# Side-chain recognition between a minibinder and a DUF1795 protein

The target is a bacterial DUF1795 domain-containing protein: MSKLSMTDFEVEIPANWTDQGMVTLTMPSTDKKVRPNIILTKERLAQPTDLNAYFEKIKKSVQSRGIESFKILEEKDVSLDGVPAKMMVCTWDLAAMKKMMGNQSGNLDHIQAGQMVQQIQVSCIRNDAAINLTASFPADQFQLYTRPFQNFIKGFKFLG

The starting design is a 79-residue minibinder: SFSDQEIAFILHAMTMGEKWVEVWINGRPVLAYRLWFSDTYKALVDGVVYSLDAEEVEKRPDLEYEVRDGRILGVRRRR

The site is a β-sheet surface bordered by helices. The binder's first helix lies against target strand residues Ile39, Trp92, Gln119 and Thr134, beside a nonpolar patch formed by target Met97, Met100 and Met101. Target Arg35 and Arg65 offer polar anchors at the ends of that helix, while a binder loop reaches target Glu43, Tyr54 and Lys57.

All structures and binding changes described here are computed predictions, not experimental observations. Each variant is built from, and compared with, the parent sequence, meaning the best design up to that point.

## The binder helix and its exit

Met14Phe produces essentially unaltered predicted binding. Phenylalanine keeps the backbone hydrogen bond to target Arg65 and the contacts with Ile67, Trp92 and Met100, losing Ala96 but reaching Val62 and Phe70. This pocket appears to accept either nonpolar side chain, and methionine stays.

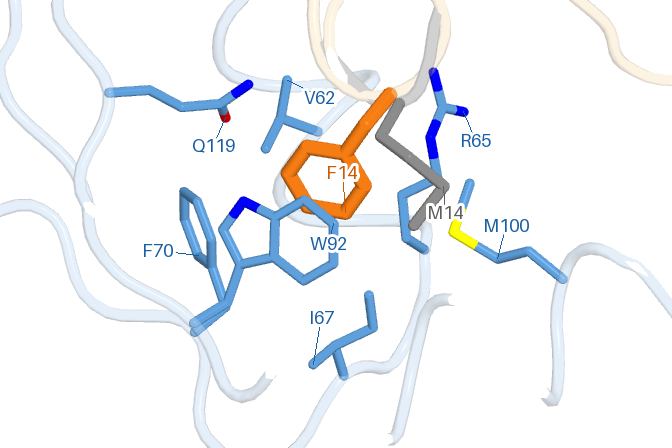
Met14Phe, with the old side chain in gray, the new one in orange and target residues including Ile67, Phe70 and Trp92 in blue. Throughout, dashed lines are the polar contacts of just the one model drawn; the text goes by what most predictions agree on, which may be fewer bonds.

What Gly17Gln does to modelled binding is leave it much as it is. Glutamine rests against target Arg65, but the hydrogen bonds to target Ser61 and Arg65 come from the binder's backbone, which glycine already supplies. The parent sequence stands.

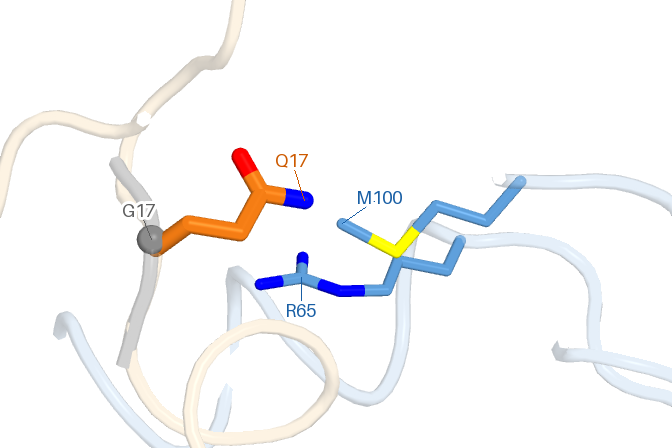
Gly17Gln beside target Arg65 and Met100.

For the variant His12Phe with Met14Ile, predicted affinity is similar to the parent's. Phenylalanine trades a hydrogen bond to target Thr134 for wider coverage of the sheet, while isoleucine leaves target Ile67 and Ala96 and meets Met97. The changes may be individually neutral or may cancel, and the pair is set aside.

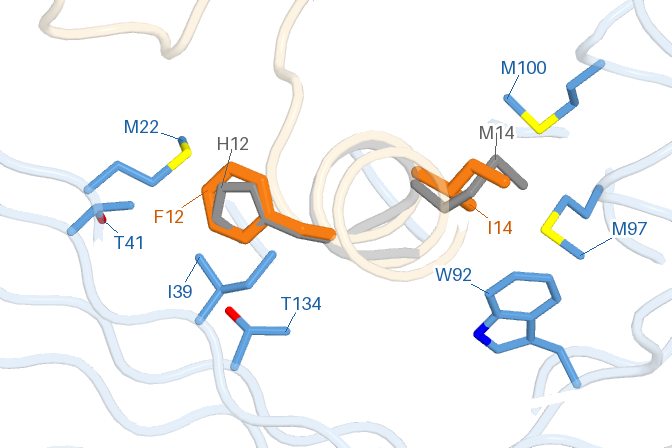
His12Phe and Met14Ile among target Met22, Ile39, Trp92 and Met97.

In silico, Thr15Glu should not appreciably alter affinity. The hydrogen bond to target Gln119 disappears, and the longer side chain touches target Thr134 as well as Gln121, perhaps compensating. Threonine is retained.

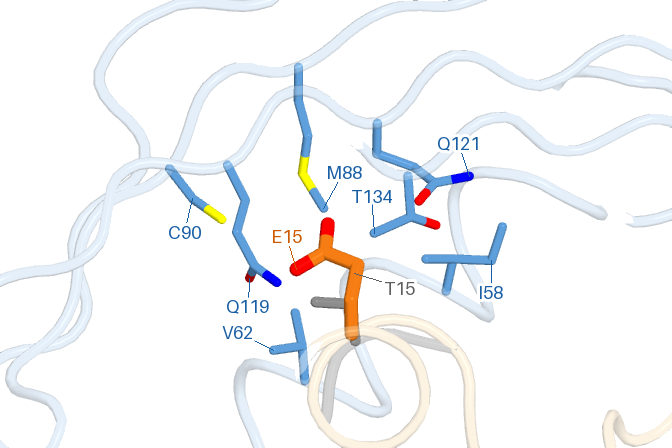
Thr15Glu near target Gln119, Gln121 and Thr134.

## The binder's strands and flanking loops

Glu22Phe produces far tighter predicted binding. Glutamate, on the binder's first strand, has no stable target partner, whereas phenylalanine lies against target Met101. An aromatic ring probably suits this methionine patch better than a carboxylate, which prefers water. Binder Phe9 and Tyr33 also meet target Met22, and the backbone of binder Pro29 hydrogen-bonds to target Gln104, although some contacts elsewhere lapse. This variant becomes the parent sequence.

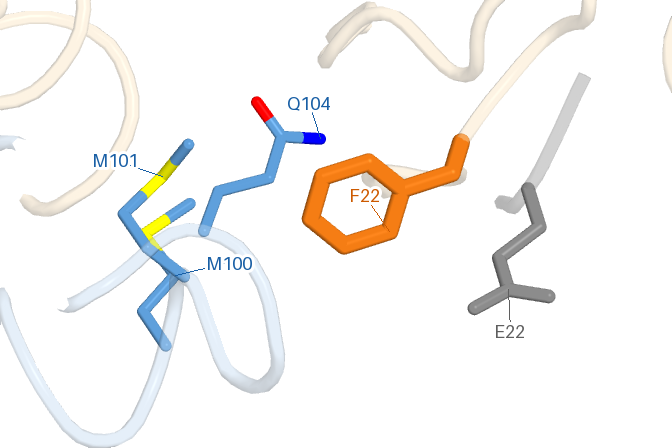
Glu22Phe beside target Met100, Met101 and Gln104.

What Phe2Thr, Phe9Ile, Trp36Asp and Val49Leu together do to predicted binding is weaken it greatly. Binder residues 2, 22 and 31 all lose target Met101, binder residue 9 leaves target Met22, and aspartate lacks tryptophan's hydrogen bond to the target Lys57 backbone. Leucine preserves valine's contact with target Met22. Uncovering the methionines is a plausible cause, but no single change can be blamed, and none is kept.

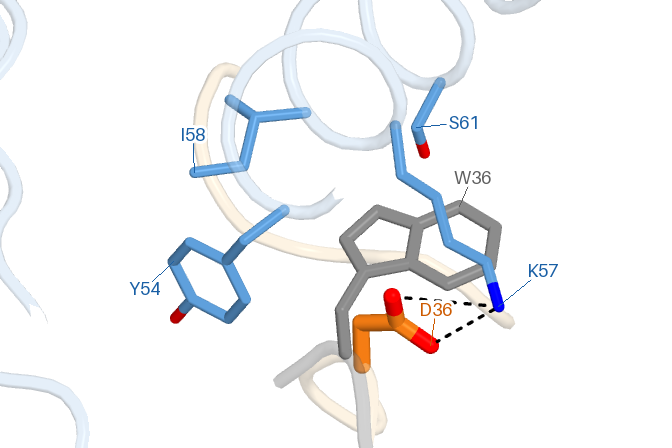
Trp36Asp near target Tyr54, Lys57 and Ser61.

With Ser1Thr, His12Val, Thr15Gln and Leu35Arg, computed affinity is lower than the parent's. The binder's first residue still holds target Asn107, and arginine gains a salt bridge to target Glu43 and a hydrogen bond to Tyr54. However, valine and glutamine forfeit the hydrogen bonds to target Thr134 and Gln119, and the binder loop loses those to target Lys57 and Ala46. The losses may outweigh the gains, and the parent sequence stands.

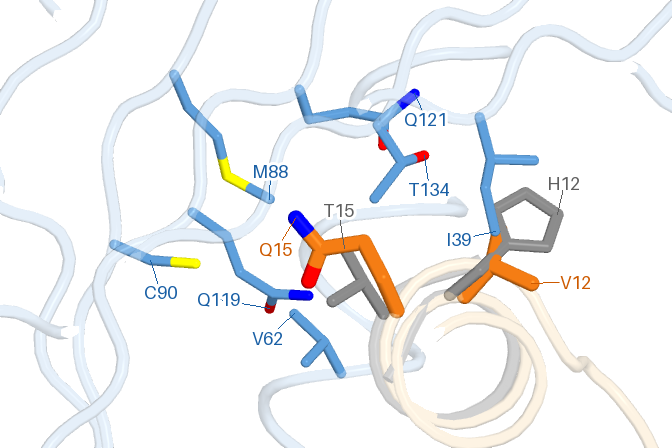
His12Val and Thr15Gln near target Ile39, Gln119 and Thr134.

In silico, Ser51Leu should leave affinity about the same. Both side chains only graze target Gln20 from the binder's fourth strand, so leucine probably has little surface to bury. Serine stays.

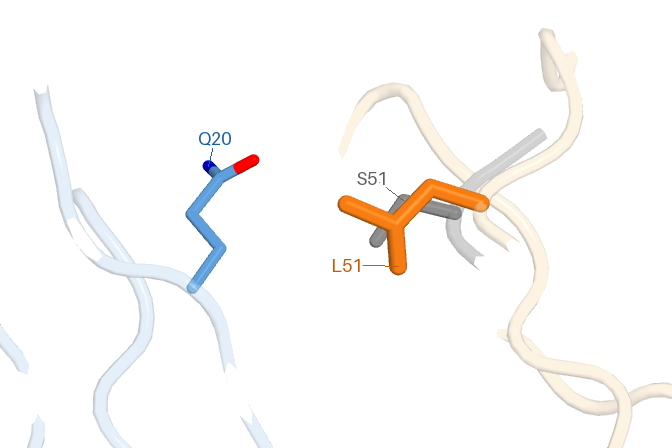
Ser51Leu beside target Gln20.

## The helix face and its borders

Ile10Trp with Met16Trp produces far weaker predicted binding. Binder Trp10 keeps target Met97 and Met101, and binder Trp16 adds contact with target Ser123 and a hydrogen bond to Thr134. Yet binder Phe22, Pro29 and Tyr33 lose their hold on target Met101, Gln104 and Met22, respectively. The added bulk may prop the binder's sheet away from the target. Neither change is kept.

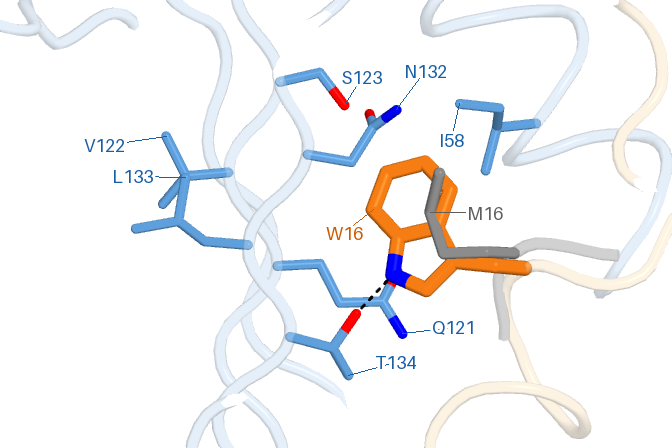
Met16Trp among target Ile58, Gln121, Ser123, Asn132 and Thr134.

What Phe22His does to modelled binding is weaken it. The smaller, more polar ring only brushes target Met100, Met101 and Gln104, which suggests that firm nonpolar contact with Met101 is what this position contributes. Phenylalanine remains.

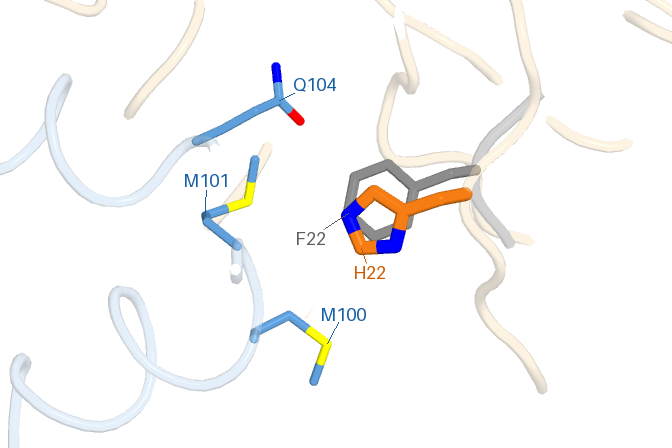
Phe22His beside target Met100, Met101 and Gln104.

For Asp4Tyr, predicted affinity is far below the parent's. Tyrosine, near the start of the binder helix, still touches target Arg35 but cannot form aspartate's salt bridge. The missing charge pair is the likeliest cause, although binder Ala8 also leaves target Ile39 and loop hydrogen bonds lapse. Aspartate stays.

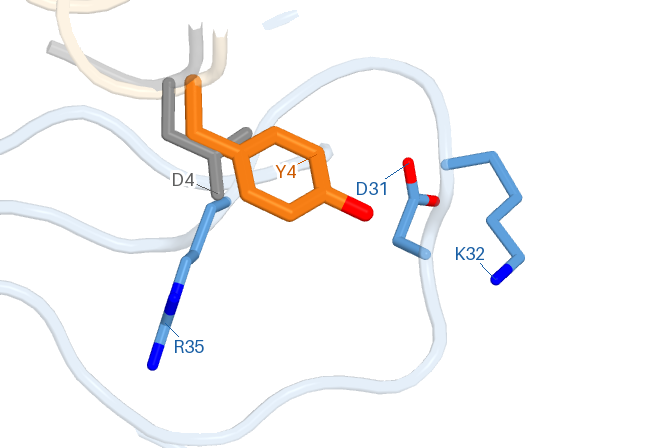
Asp4Tyr near target Asp31, Lys32 and Arg35.

## Along the target's Lys57 helix and adjoining sheet

In silico, Trp20Ile with Trp36Glu should raise affinity. Isoleucine, on the binder's first strand, keeps target Arg65 and Met100. Glutamate, in the loop, stays against target Lys57 but loses the hydrogen bond to its backbone and the contact with target Ser61. An acid may suit the nearby lysine, but it makes no salt bridge, and the contacts do not explain the gain. Both changes enter the parent sequence.

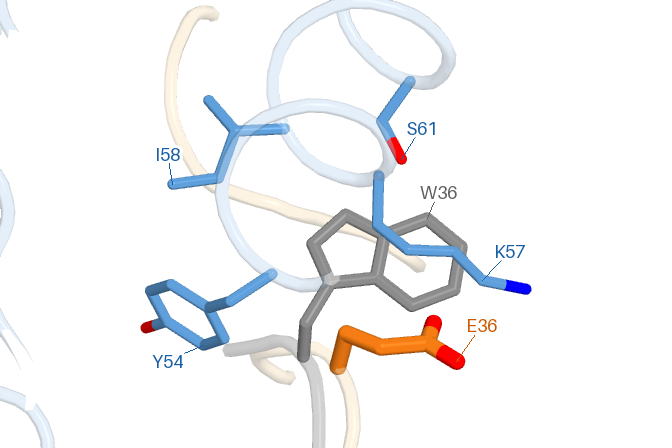
Trp36Glu near target Tyr54, Lys57 and Ser61.

Gln5Glu, His12Phe, Gly17Ala and Glu36Pro together produce tighter predicted binding. Phenylalanine gives up histidine's hydrogen bond but spreads across target Met22, Ile39, Thr41, Asn132 and Thr134, while proline fits against target Tyr54, Lys57 and Ile58. Alanine keeps the backbone bond to target Arg65, and binder residue 5 still only skims target Thr24. Broader nonpolar packing may account for the gain, though no change is isolated. All four are carried forward.

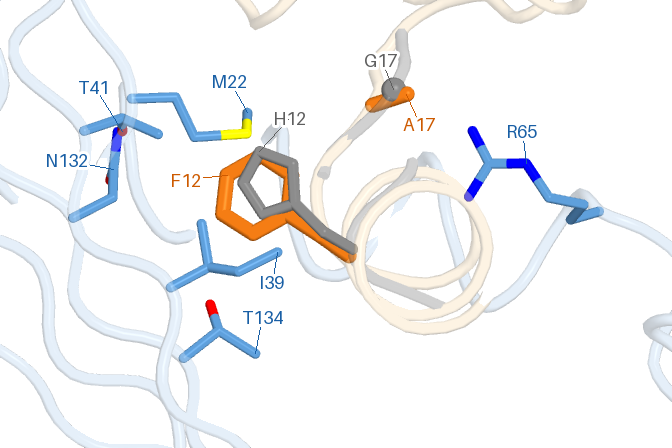
His12Phe and Gly17Ala with target Met22, Ile39, Arg65 and Thr134.

## From the amino terminus to the helix exit

What Ser1Gly does to predicted binding is leave it essentially as is. The backbone hydrogen bond to target Asn107 fades to a glancing contact, suggesting that this terminal interaction contributes little. Serine is retained.

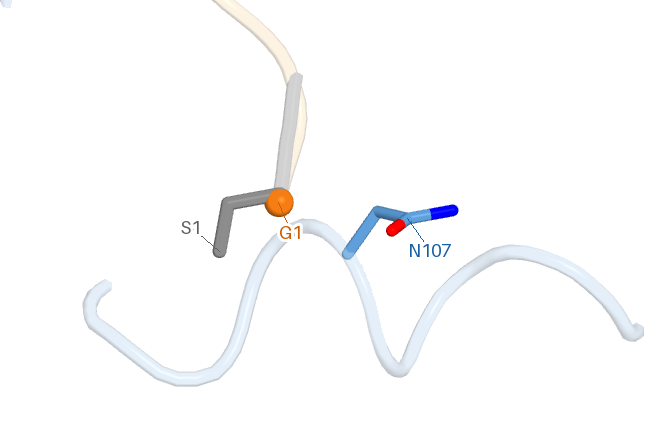
Ser1Gly beside target Asn107.

For Phe12Ile, computed affinity is lower than the parent's. Isoleucine keeps target Met22, Ile39 and Thr134 but misses Thr41 and Asn132, and binder Ile7 loses target Met97 and Leu108. The ring's breadth seems to matter beyond nonpolar character alone, and phenylalanine stays.

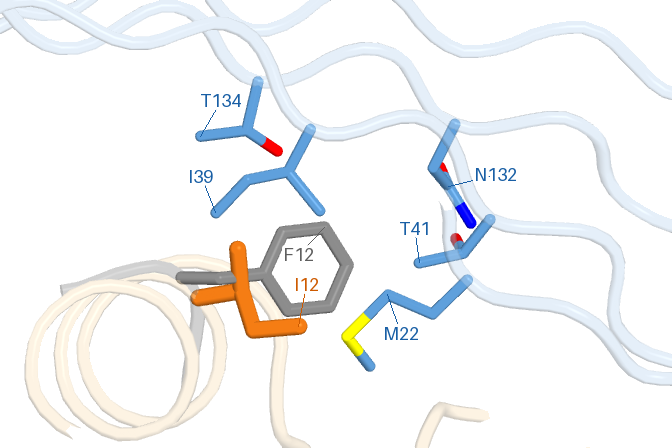
Phe12Ile over target Met22, Ile39, Thr41, Asn132 and Thr134.

In silico, Met14Tyr with Ala17Glu should lower affinity sharply. Tyrosine keeps methionine's partners and glutamate adds a salt bridge to target Arg65, but binder Thr15 loses target Val62 and Trp92, and binder Ile7 loses target Met97. A hydroxyl in the nonpolar pocket, or a charge at the helix exit, may unsettle the helix; this variant cannot separate the two. Neither change is kept.

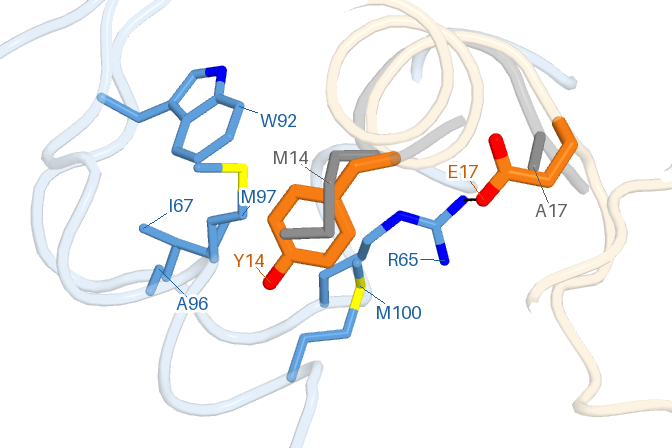
Met14Tyr and Ala17Glu among target Arg65, Ile67, Trp92 and Met100.

## The whole interface

The best design overall carries Gln5Glu, His12Phe, Gly17Ala, Trp20Ile, Glu22Phe and Trp36Pro. Its interface is modelled with confidence, and it is predicted to bind far better than the starting design.

Its sequence is: SFSDEEIAFILFAMTMAEKIVFVWINGRPVLAYRLPFSDTYKALVDGVVYSLDAEEVEKRPDLEYEVRDGRILGVRRRR

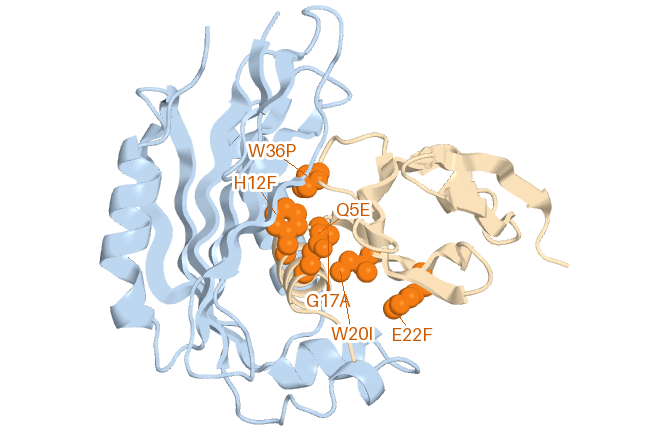
The final complex, with the target in pale blue, the binder in pale orange and side chains that differ from the start as orange spheres.

The predictions favor broad nonpolar contact held between polar anchors. The clearest preferences in the binder are phenylalanine at 22 against target Met101, phenylalanine over isoleucine at 12 on the target sheet, and aspartate at 4 paired with target Arg35. Binder position 14 accepts methionine or phenylalanine beside target Trp92. Smaller replacements for tryptophan at binder positions 20 and 36 are favored, though only tested alongside other changes, while positions 1 and 51 seem to matter little.

The predictions disfavor polar residues at binder position 22, loss of the acid at 4, paired tryptophans at 10 and 16, and tyrosine at 14 combined with glutamate at 17. An added hydrogen bond or salt bridge does not ensure a predicted gain, especially when the binder also loses contact with the target's methionines.